# Designing a minibinder against diacylglyceryl transferase

The target is diacylglyceryl transferase from Alphaproteobacteria.

Target sequence: MSAQLETGIVELGNPLDLVEQFAHANSWPYDRPSEEELAAGVDGHWNRYQLWFVWREDIASLQLSCSLDMKVAEHRFEEACALLARINVRLWLGHFDLCPDDGVLMFRHTQFMGDDSEAARNQIEALVEIALTECERFFPAFMFLLWGGKGPEDALASAMLETVGEA

Starting binder: MSLEEEILEAMFERFENEIDSPEEREEFYEKAEKFLERAEKHEKSEELKAMFREMRRMIRELREEDR

Backbone model:
């Protein structure tokens, strides 16, 4: 408390309070089952994304997970992992991963949080924007792989190609 | 061609050439319907919107015939 007055900052409490405010301001449906968890729904171009936020106070970290609503059958794990590797090297923040137990694909990022409330608000807004942008950017690659039967290299190339000759 | 059209082309090609089991066919129908619903929602061209809507209707009919 005293540090807020001496430094001119508002000290950060639970960052999920800011996430909740952000979701509310954007009219996103959300549910906050605890002090440590919040879920929000965001309608995108390719998918209706479910965002999960988990706050771990003991390590001052906020984790964002975003489900792609896709499961990978076990016989496709190697191809999916090859695609993940090719996508992840292009990311500045976060990563896509595949849960080996159930084949679920997700975007995931853990953000270390400082003690400045206004800075945390900016970080949360940027994190969510980046997560949604990357999910939208690469969702087609997963569709080409899983639904379109393309191999990992072709799936990524197809998703990253812009249409030629369209007005 | 739009990315939506390219994805649909790849999906239908796979459906025609590789998908055989009832479980795989049901999975295809579910994914194709969800995809087409979103493609129609976001499409600006009325001609393409109408095409996506018609394809979605066709998928629903095929799905019902398989049940």
């Amino acid at each position: 408390m005293s540090a807020q007055l001496e430094t001119g900052i508002v000290e950060l409490g639970n960052p999920l309070d800011l996430v909740e405010q952000f979701a509310h301001a954007n009219s996103w449906p959300y549910d906050r089952p605890s002090e440590e968890e919040l879920a929000a729904g965001v309608d995108g171009h390719w998918n209706r994304y479910q965002l999960w936020f988990v706050w771990r106070e003991d390590i001052a970290s906020l984790q964002l997970s975003c489900s792609l609503d896709m499961k990978v059958a076990e016989h496709r794990f190697e191809e999916a992992c090859a695609l993940l590797a090719r996508i992840n090297v292009r990311l500045w923040l976060g990563h896509f991963d595949l849960c080996p137990d159930d084949g679920v694909l997700m975007f995931r990022h853990t953000q270390f949080m400082g003690d400045d409330s206004e800075a945390a608000r900016n970080q949360i807004e940027a994190l969510v924007e980046i997560a949604l942008t990357e999910c939208e950017r690469f969702f087609p690659a997963f569709m080409f792989l899983l639904w379109g039967g393309k191999g990992p290299e072709d799936a990524l190339a197809s998703a990253m190609l812009e249409t030629v000759g369209e007005a | 061609m739009s990315l939506e059209e390219e994805i649909l082309e790849a999906m239908f090609e796979r459906f025609e050439n590789e998908i055989d089991s009832p479980e795989e066919r049901e999975e295809f129908y579910e994914k194709a319907e969800k995809f087409l619903e979103r493609a129609e929602k976001h499409e600006k061209s009325e001609e393409l919107k109408a095409m996506f809507r018609e394809m979605r209707r066709m998928i629903r009919e095929l799905r019902e015939e398989d049940r």

All structures and outcomes here are computed predictions, and none has been checked by experiment.

## The first helix and the target's aromatic residues

Problem 1. The template, meaning the best design so far, is initially the starting binder. It receives leucine in place of Met11, which rests on target Trp147, and lysine in place of Arg14, which touches target Gly148 and hydrogen-bonds to the Leu146 backbone. Does predicted binding go down?

Solution. Yes, sharply. Leu11 still meets Trp147 and Lys14 keeps the hydrogen bond, shifting from Gly148 to Trp147. Binder Arg38 loses target Trp46. Neither substitution can be singled out.

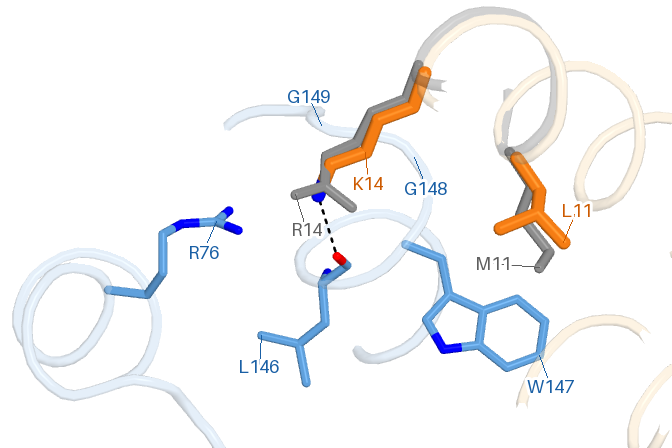
Leucine at 11 and lysine at 14 near Leu146, Trp147 and Gly148, with old side chains gray, new ones orange and target residues blue. Here and below, any dashes link polar atoms that lie close in one sampled model; the text goes by what most predictions agree on, which may be fewer bonds.

Problem 2. Binder Ile7 nestles among target Trp46, Pro140, Met143 and Phe144. How would tyrosine in its place fare?

Solution. Likely much worse. Tyr7 reaches Trp147 but leaves Trp46 and Pro140, while binder Met11 and Phe35 lose Trp147. The ring seems too large for this hollow.

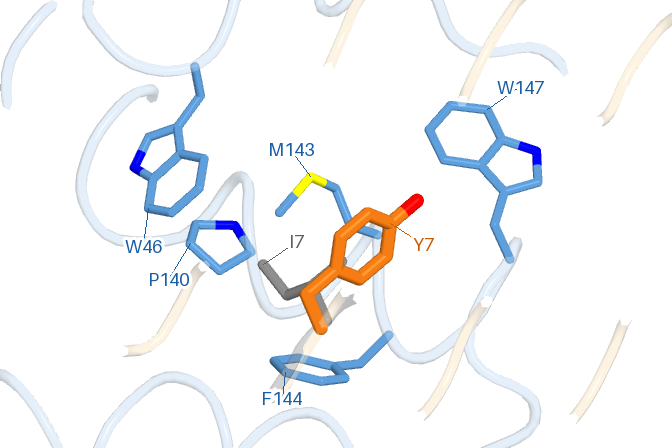
Tyrosine in place of Ile7, with target Trp46, Pro140, Met143, Phe144 and Trp147.

## The target loop around Trp46

Problem 3. Arg38, on the binder's second helix, forms a salt bridge with target Asp43, hydrogen-bonds to the Gly44 and His45 backbone, touches Trp46 and Asn47, and lies near Arg48. With asparagine in its place, is predicted binding stronger or weaker?

Solution. Stronger, and this variant becomes the template. Asn38 hydrogen-bonds to the backbone of His45 and Trp46. Binder Met11 and Lys31 gain target Met143, and Glu27 gains Trp147, though Phe35 loses it. A short, neutral amide may let the binder settle better while avoiding repulsion from Arg48.

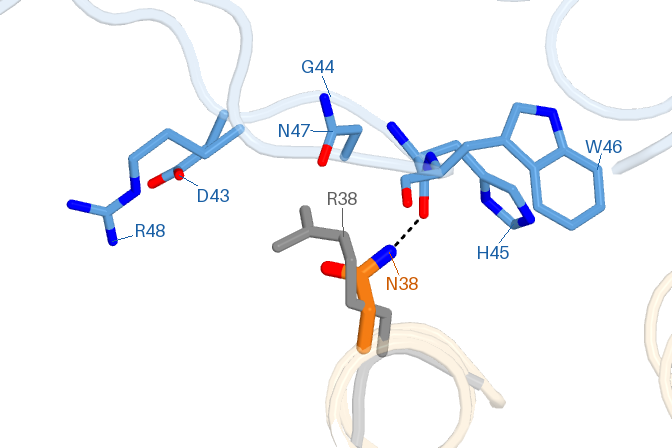
Asparagine in place of Arg38, beside the target loop from Asp43 to Arg48.

## Around Met143, Phe144 and Trp147

Problem 4. Binder Glu6 lies against target Phe144, near the like-charged Glu162, and Met11 covers Met143 and Trp147. What is the impact of tyrosine in place of Glu6 with glutamine in place of Met11?

Solution. Predicted binding strength falls steeply, and no reliable complex emerges. A polar amide may suit the greasy surface under position 11 poorly, but tyrosine could also contribute.

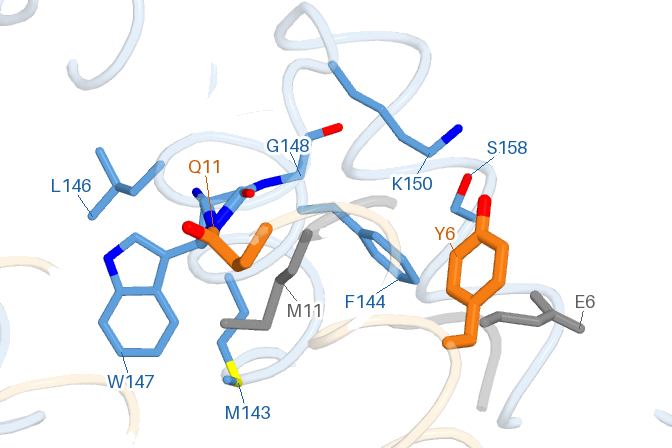
Tyrosine at 6 and glutamine at 11, with target Met143, Phe144 and Trp147.

Problem 5. Binder Ile7 fills the hollow between target Trp46, Pro140, Met143 and Phe144. Does glycine in its place lower predicted binding?

Solution. Yes, greatly, leaving the binder without a dependable placement. Glycine probably empties the hollow and loosens the helix. Taken with tyrosine, this suggests a need for a medium-sized hydrophobic side chain.

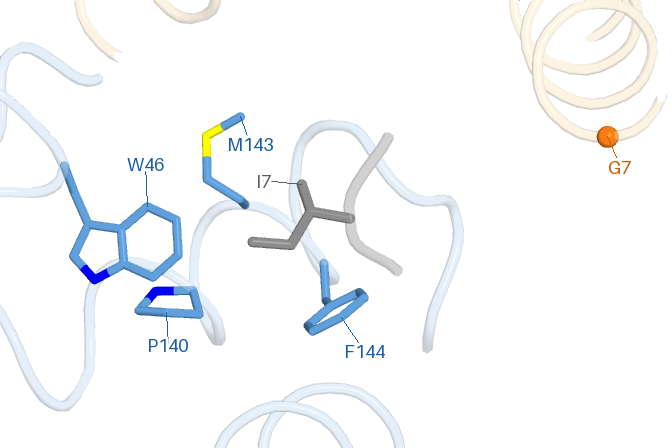
Glycine in place of Ile7, laid onto the template's pose beside target Trp46, Pro140, Met143 and Phe144.

Problem 6. Binder Lys31 hydrogen-bonds to the backbone of target Asp69 and touches Met143 and Trp147, while Phe35 contacts Trp46 and Met143. How would isoleucine in place of Lys31 with methionine in place of Phe35 fare?

Solution. Likely far below the template. Ile31 keeps the nonpolar contacts without the hydrogen bond, and Met35 retains only Trp46. Losing the ring against Met143 may be costly, though the substitutions are not separated.

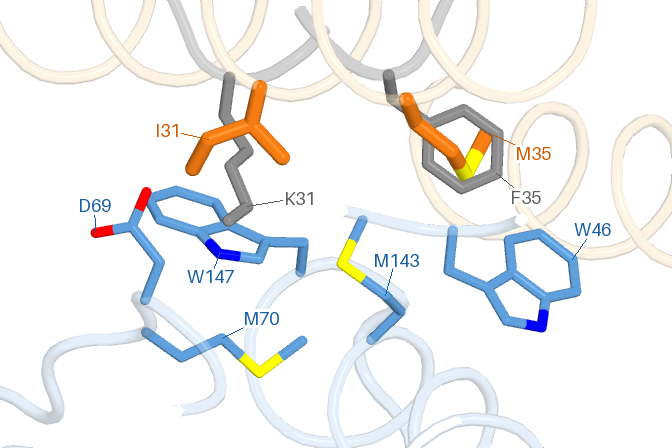
Isoleucine at 31 and methionine at 35, with target Trp46, Asp69, Met143 and Trp147.

Problem 7. Binder Glu4 hydrogen-bonds to target His45 and leans on Trp46, while Met11 touches Met143 and Trp147. With arginine in place of Glu4 and leucine in place of Met11, is predicted binding stronger or weaker?

Solution. Much weaker, with no trustworthy pose. Leu11 also features in the first trial, which casts suspicion on it, but the charge reversal at 4 may matter too.

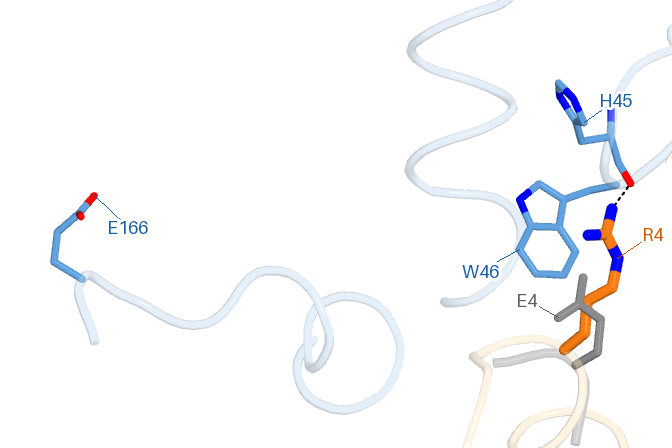
Arginine in place of Glu4, with target His45, Trp46 and Glu166.

Problem 8. What is the impact of glutamate alone in place of Met11, the binder residue spanning target Met143 and Trp147?

Solution. Expected binding strength drops severely, and the binder finds no convincing position. Burying a charge against these nonpolar residues would strip it of water with little compensation.

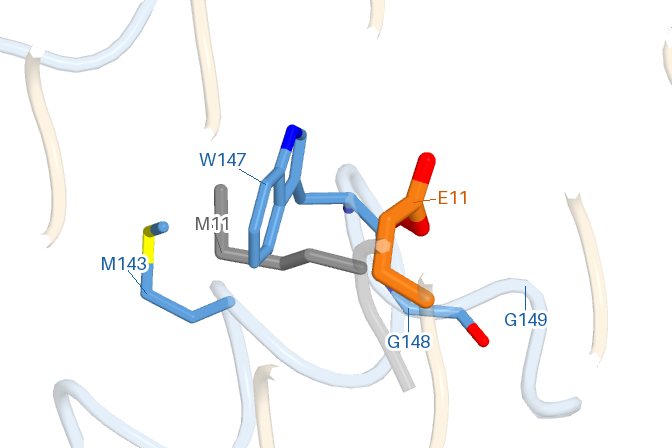
Glutamate in place of Met11, with target Met143 and Trp147.

Problem 9. Binder Glu6 sits on target Phe144, close to Glu162. Does proline in its place reduce predicted binding?

Solution. Yes, by a wide margin. Pro6 still touches Phe144, but binder Met11 and Lys31 lose Met143, and Glu27 loses Trp147. Proline lacks a backbone amide hydrogen and may distort the helix, shifting distant contacts.

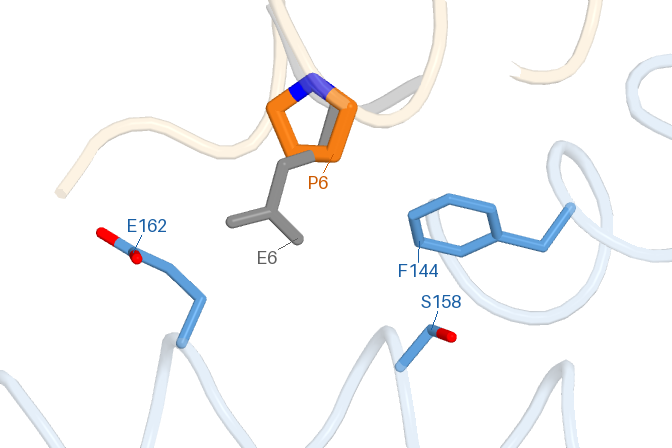
Proline in place of Glu6, with target Phe144, Ser158 and Glu162.

## The rim of the interface

Problem 10. Binder Lys34 forms a salt bridge with target Asp69. How would tyrosine in its place fare?

Solution. Likely much worse, as no credible complex is modelled. Tyrosine cannot supply the positive charge, so the salt bridge may be an anchor, although the ring's bulk could also interfere.

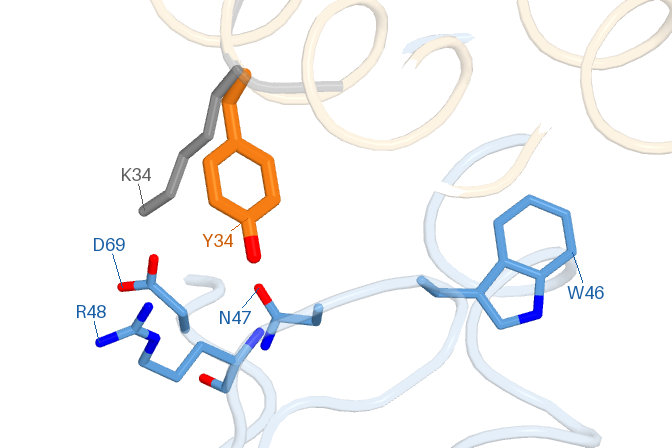
Tyrosine in place of Lys34, laid onto the template's pose near target Asn47, Arg48 and Asp69.

Problem 11. With leucine in place of Glu6, the binder residue beside target Phe144 and Glu162, is predicted binding stronger or weaker?

Solution. Neither; it is about equal, and the template stays. Leu6 keeps the Phe144 contact and removes the nearby like charge to no evident benefit. Unlike proline, leucine is comfortable in a helix.

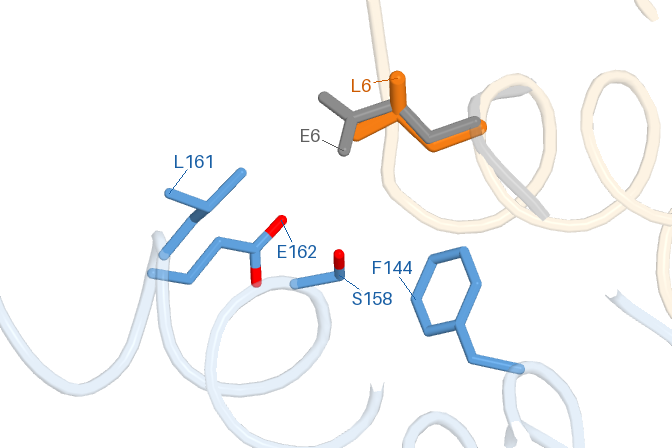
Leucine in place of Glu6, with target Phe144, Leu161 and Glu162.

Problem 12. Binder Leu3 contacts target Trp46, Pro140, Phe144 and Glu162. What is the impact of methionine in its place?

Solution. Predicted binding strength is essentially unaffected, so Leu3 remains. Met3 trades Glu162 for Ala159 and keeps the rest. A flexible hydrophobic chain of similar size apparently does the same job.

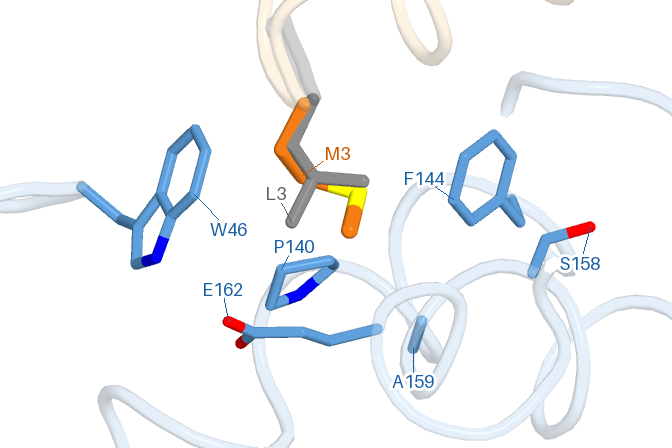
Methionine in place of Leu3, with target Trp46, Pro140, Phe144 and Ala159.

## Back to the Trp46 loop

Problem 13. Binder Asn38 hydrogen-bonds to the backbone of target His45 and Trp46. Does lysine in its place weaken predicted binding?

Solution. Yes, markedly. Lys38 forms a salt bridge with Asp43, bonds to the Gly44 backbone and touches Asn47, much as arginine does. Binder Met11 loses Met143 and Glu27 loses Trp147. Both long, positive residues trail asparagine, suggesting that close fit matters more than this salt bridge.

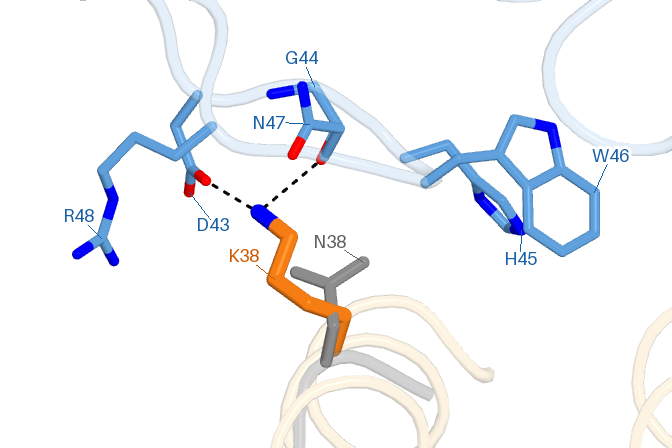
Lysine in place of Asn38, beside the target loop from Asp43 to Arg48.

Problem 14. Binder Glu4 bonds to target His45 and touches Trp46, while Glu27 rests on Trp147. How would alanine in place of Glu4 with leucine in place of Glu27 fare?

Solution. Likely on par with the template, which is retained. Ala4 still meets Trp46, and Leu27 only grazes Trp147. The His45 hydrogen bond appears dispensable, unless the substitutions offset each other.

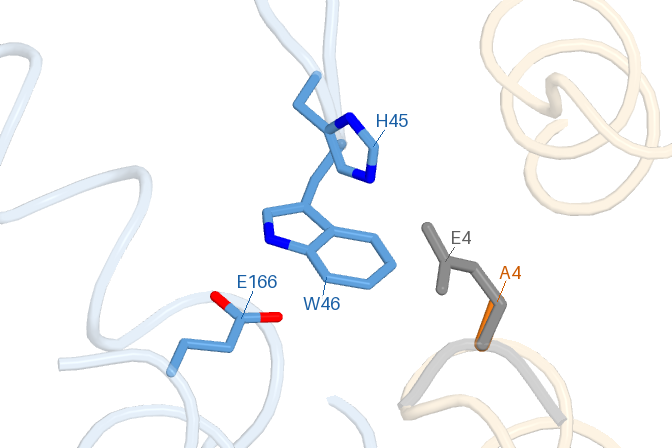
Alanine in place of Glu4, with target His45, Trp46 and Glu166.

## Along both binder helices

Problem 15. Binder Glu4 contacts target His45 and Trp46, and Glu6 contacts Phe144. With methionine in place of Glu4 and tryptophan in place of Glu6, is predicted binding stronger or weaker?

Solution. Far weaker. Met4 keeps Trp46 without the His45 bond, and Trp6 touches Phe144 and Ser158. These contacts do not explain the drop, since the previous trial tolerates losing that bond. Added bulk is one possibility.

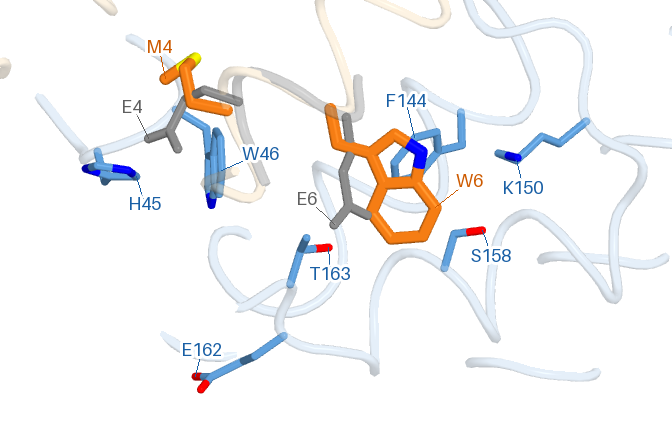
Methionine at 4 and tryptophan at 6, with target His45, Trp46, Phe144 and Ser158.

Problem 16. Binder Ala10 fits against target Phe144 and Gly148. What is the impact of glycine in its place?

Solution. Predicted binding strength decreases, plainly though not drastically. Gly10 merely brushes Trp147 and Gly148, and binder Arg14 loses Gly148. Alanine's methyl group probably fills a small gap and steadies the helix.

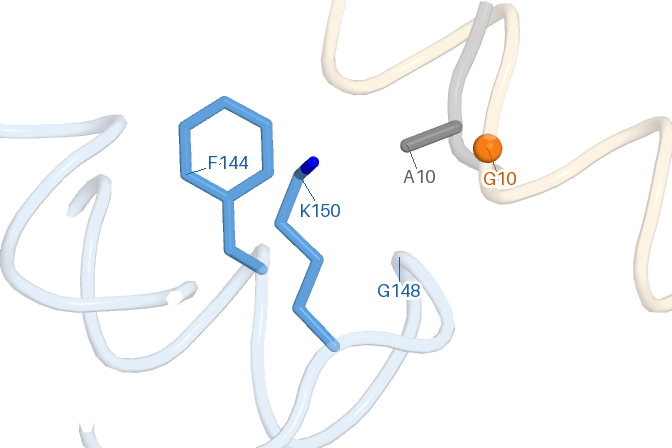
Glycine in place of Ala10, with target Phe144, Gly148 and Lys150.

Problem 17. Binder Leu3 touches target Trp46, Pro140, Phe144 and Glu162, and Met11 touches Met143 and Trp147. Does methionine in place of Leu3 with phenylalanine in place of Met11 lower predicted binding?

Solution. Yes, heavily, and the pose becomes uncertain. Since Met3 alone is tolerated, Phe11 is the likely cause. Its rigid ring may not fit where methionine can bend.

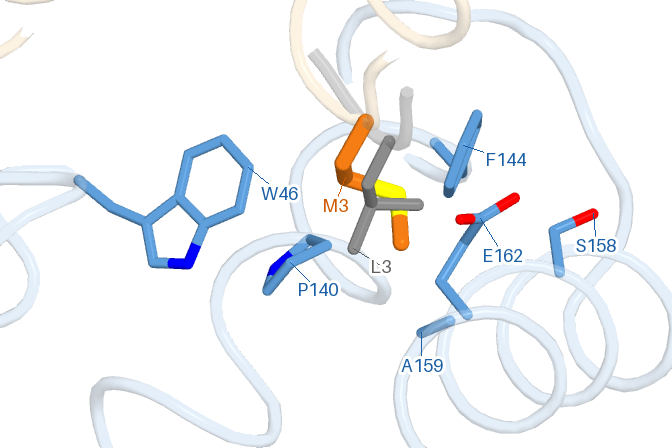
Methionine in place of Leu3, with target Trp46, Pro140 and Phe144.

Problem 18. Binder Glu6 adjoins target Phe144, and Met11 adjoins Met143 and Trp147. How would isoleucine in place of both fare?

Solution. Likely much worse, with no well-defined complex. Leucine's tolerance at 6 hints that Ile11 is responsible, though it is not isolated. Hydrophobicity alone seems insufficient at 11.

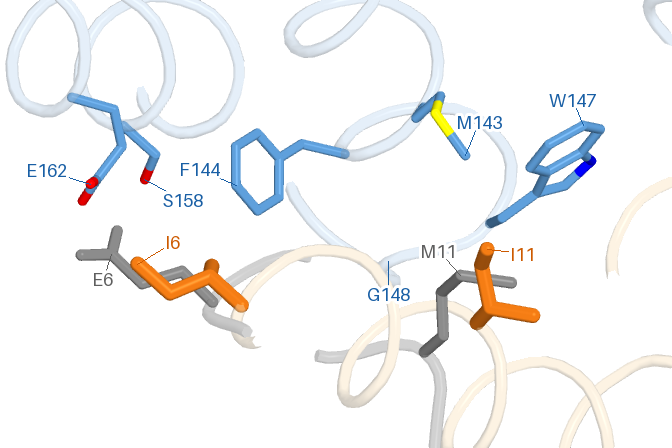
Isoleucine at 6 and 11, with target Met143, Phe144 and Trp147.

Problem 19. Binder Glu6 touches target Phe144 near Glu162, while Lys31 bonds to the Asp69 backbone and contacts Met143 and Trp147. With glutamine in place of Glu6 and valine in place of Lys31, is predicted binding stronger or weaker?

Solution. Stronger, and both substitutions are kept. Gln6 only skims Phe144, and Val31 contacts just Trp147. Binder Ile19 now reaches Trp147, and Asn38 presses against Trp46. Removing a charge near Glu162 and setting a compact hydrophobic group on Trp147 could each help, but the credit cannot be divided.

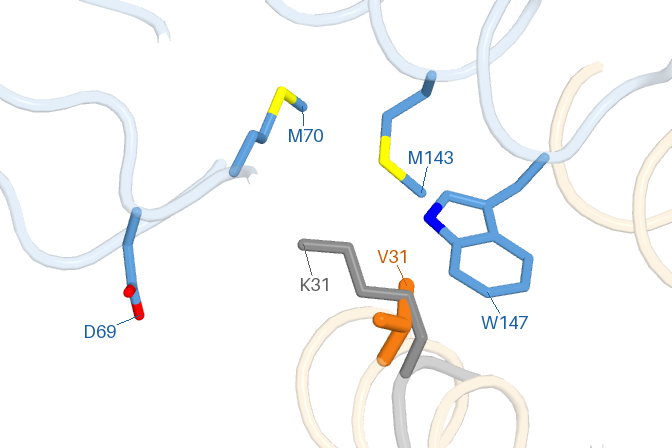
Valine in place of Lys31, with target Asp69, Met143 and Trp147.

## What this target wants from a binder

The best design overall carries glutamine in place of Glu6, valine in place of Lys31 and asparagine in place of Arg38. It is predicted to bind better than the starting binder, with a confidently modelled interface.

Final binder: MSLEEQILEAMFERFENEIDSPEEREEFYEVAEKFLENAEKHEKSEELKAMFREMRRMIRELREEDR

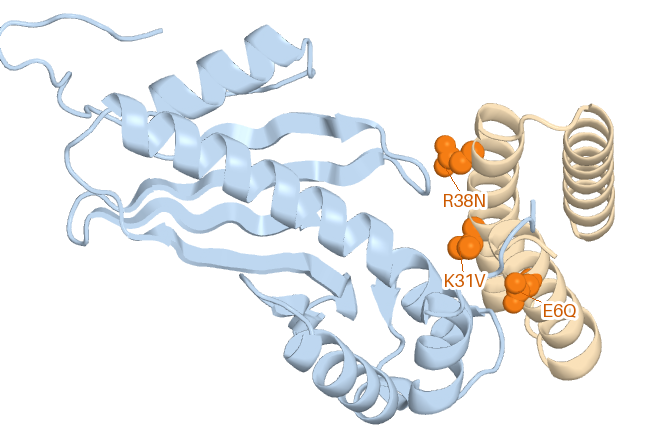
The final complex, with the target pale blue, the binder pale orange and the side chains that differ from the start as orange spheres.

The predictions favor closely fitted hydrophobic side chains over target Trp46, Pro140, Met143, Phe144 and Trp147. On the binder's first helix, that means leucine or methionine at 3, isoleucine at 7, alanine at 10 and methionine at 11. Every variant lacking Met11 fares far worse, although most carry a second substitution. Binder Ile19, Glu27, Phe28 and Val31 gather around Trp147, while Phe35 covers Trp46 and Met143.

Among polar contacts, the predictions favor a short, neutral asparagine at binder position 38 for the target's Trp46 backbone, and lysine at 34 for Asp69. Binder Arg14 retains its bond to the Leu146 backbone. Positions 4, 6 and 27 allow some variation.

They disfavor glycine at 7 or 10, proline at 6, a negative charge at 11, long positive side chains at 38, and new aromatic rings at 7, 34 and probably 11.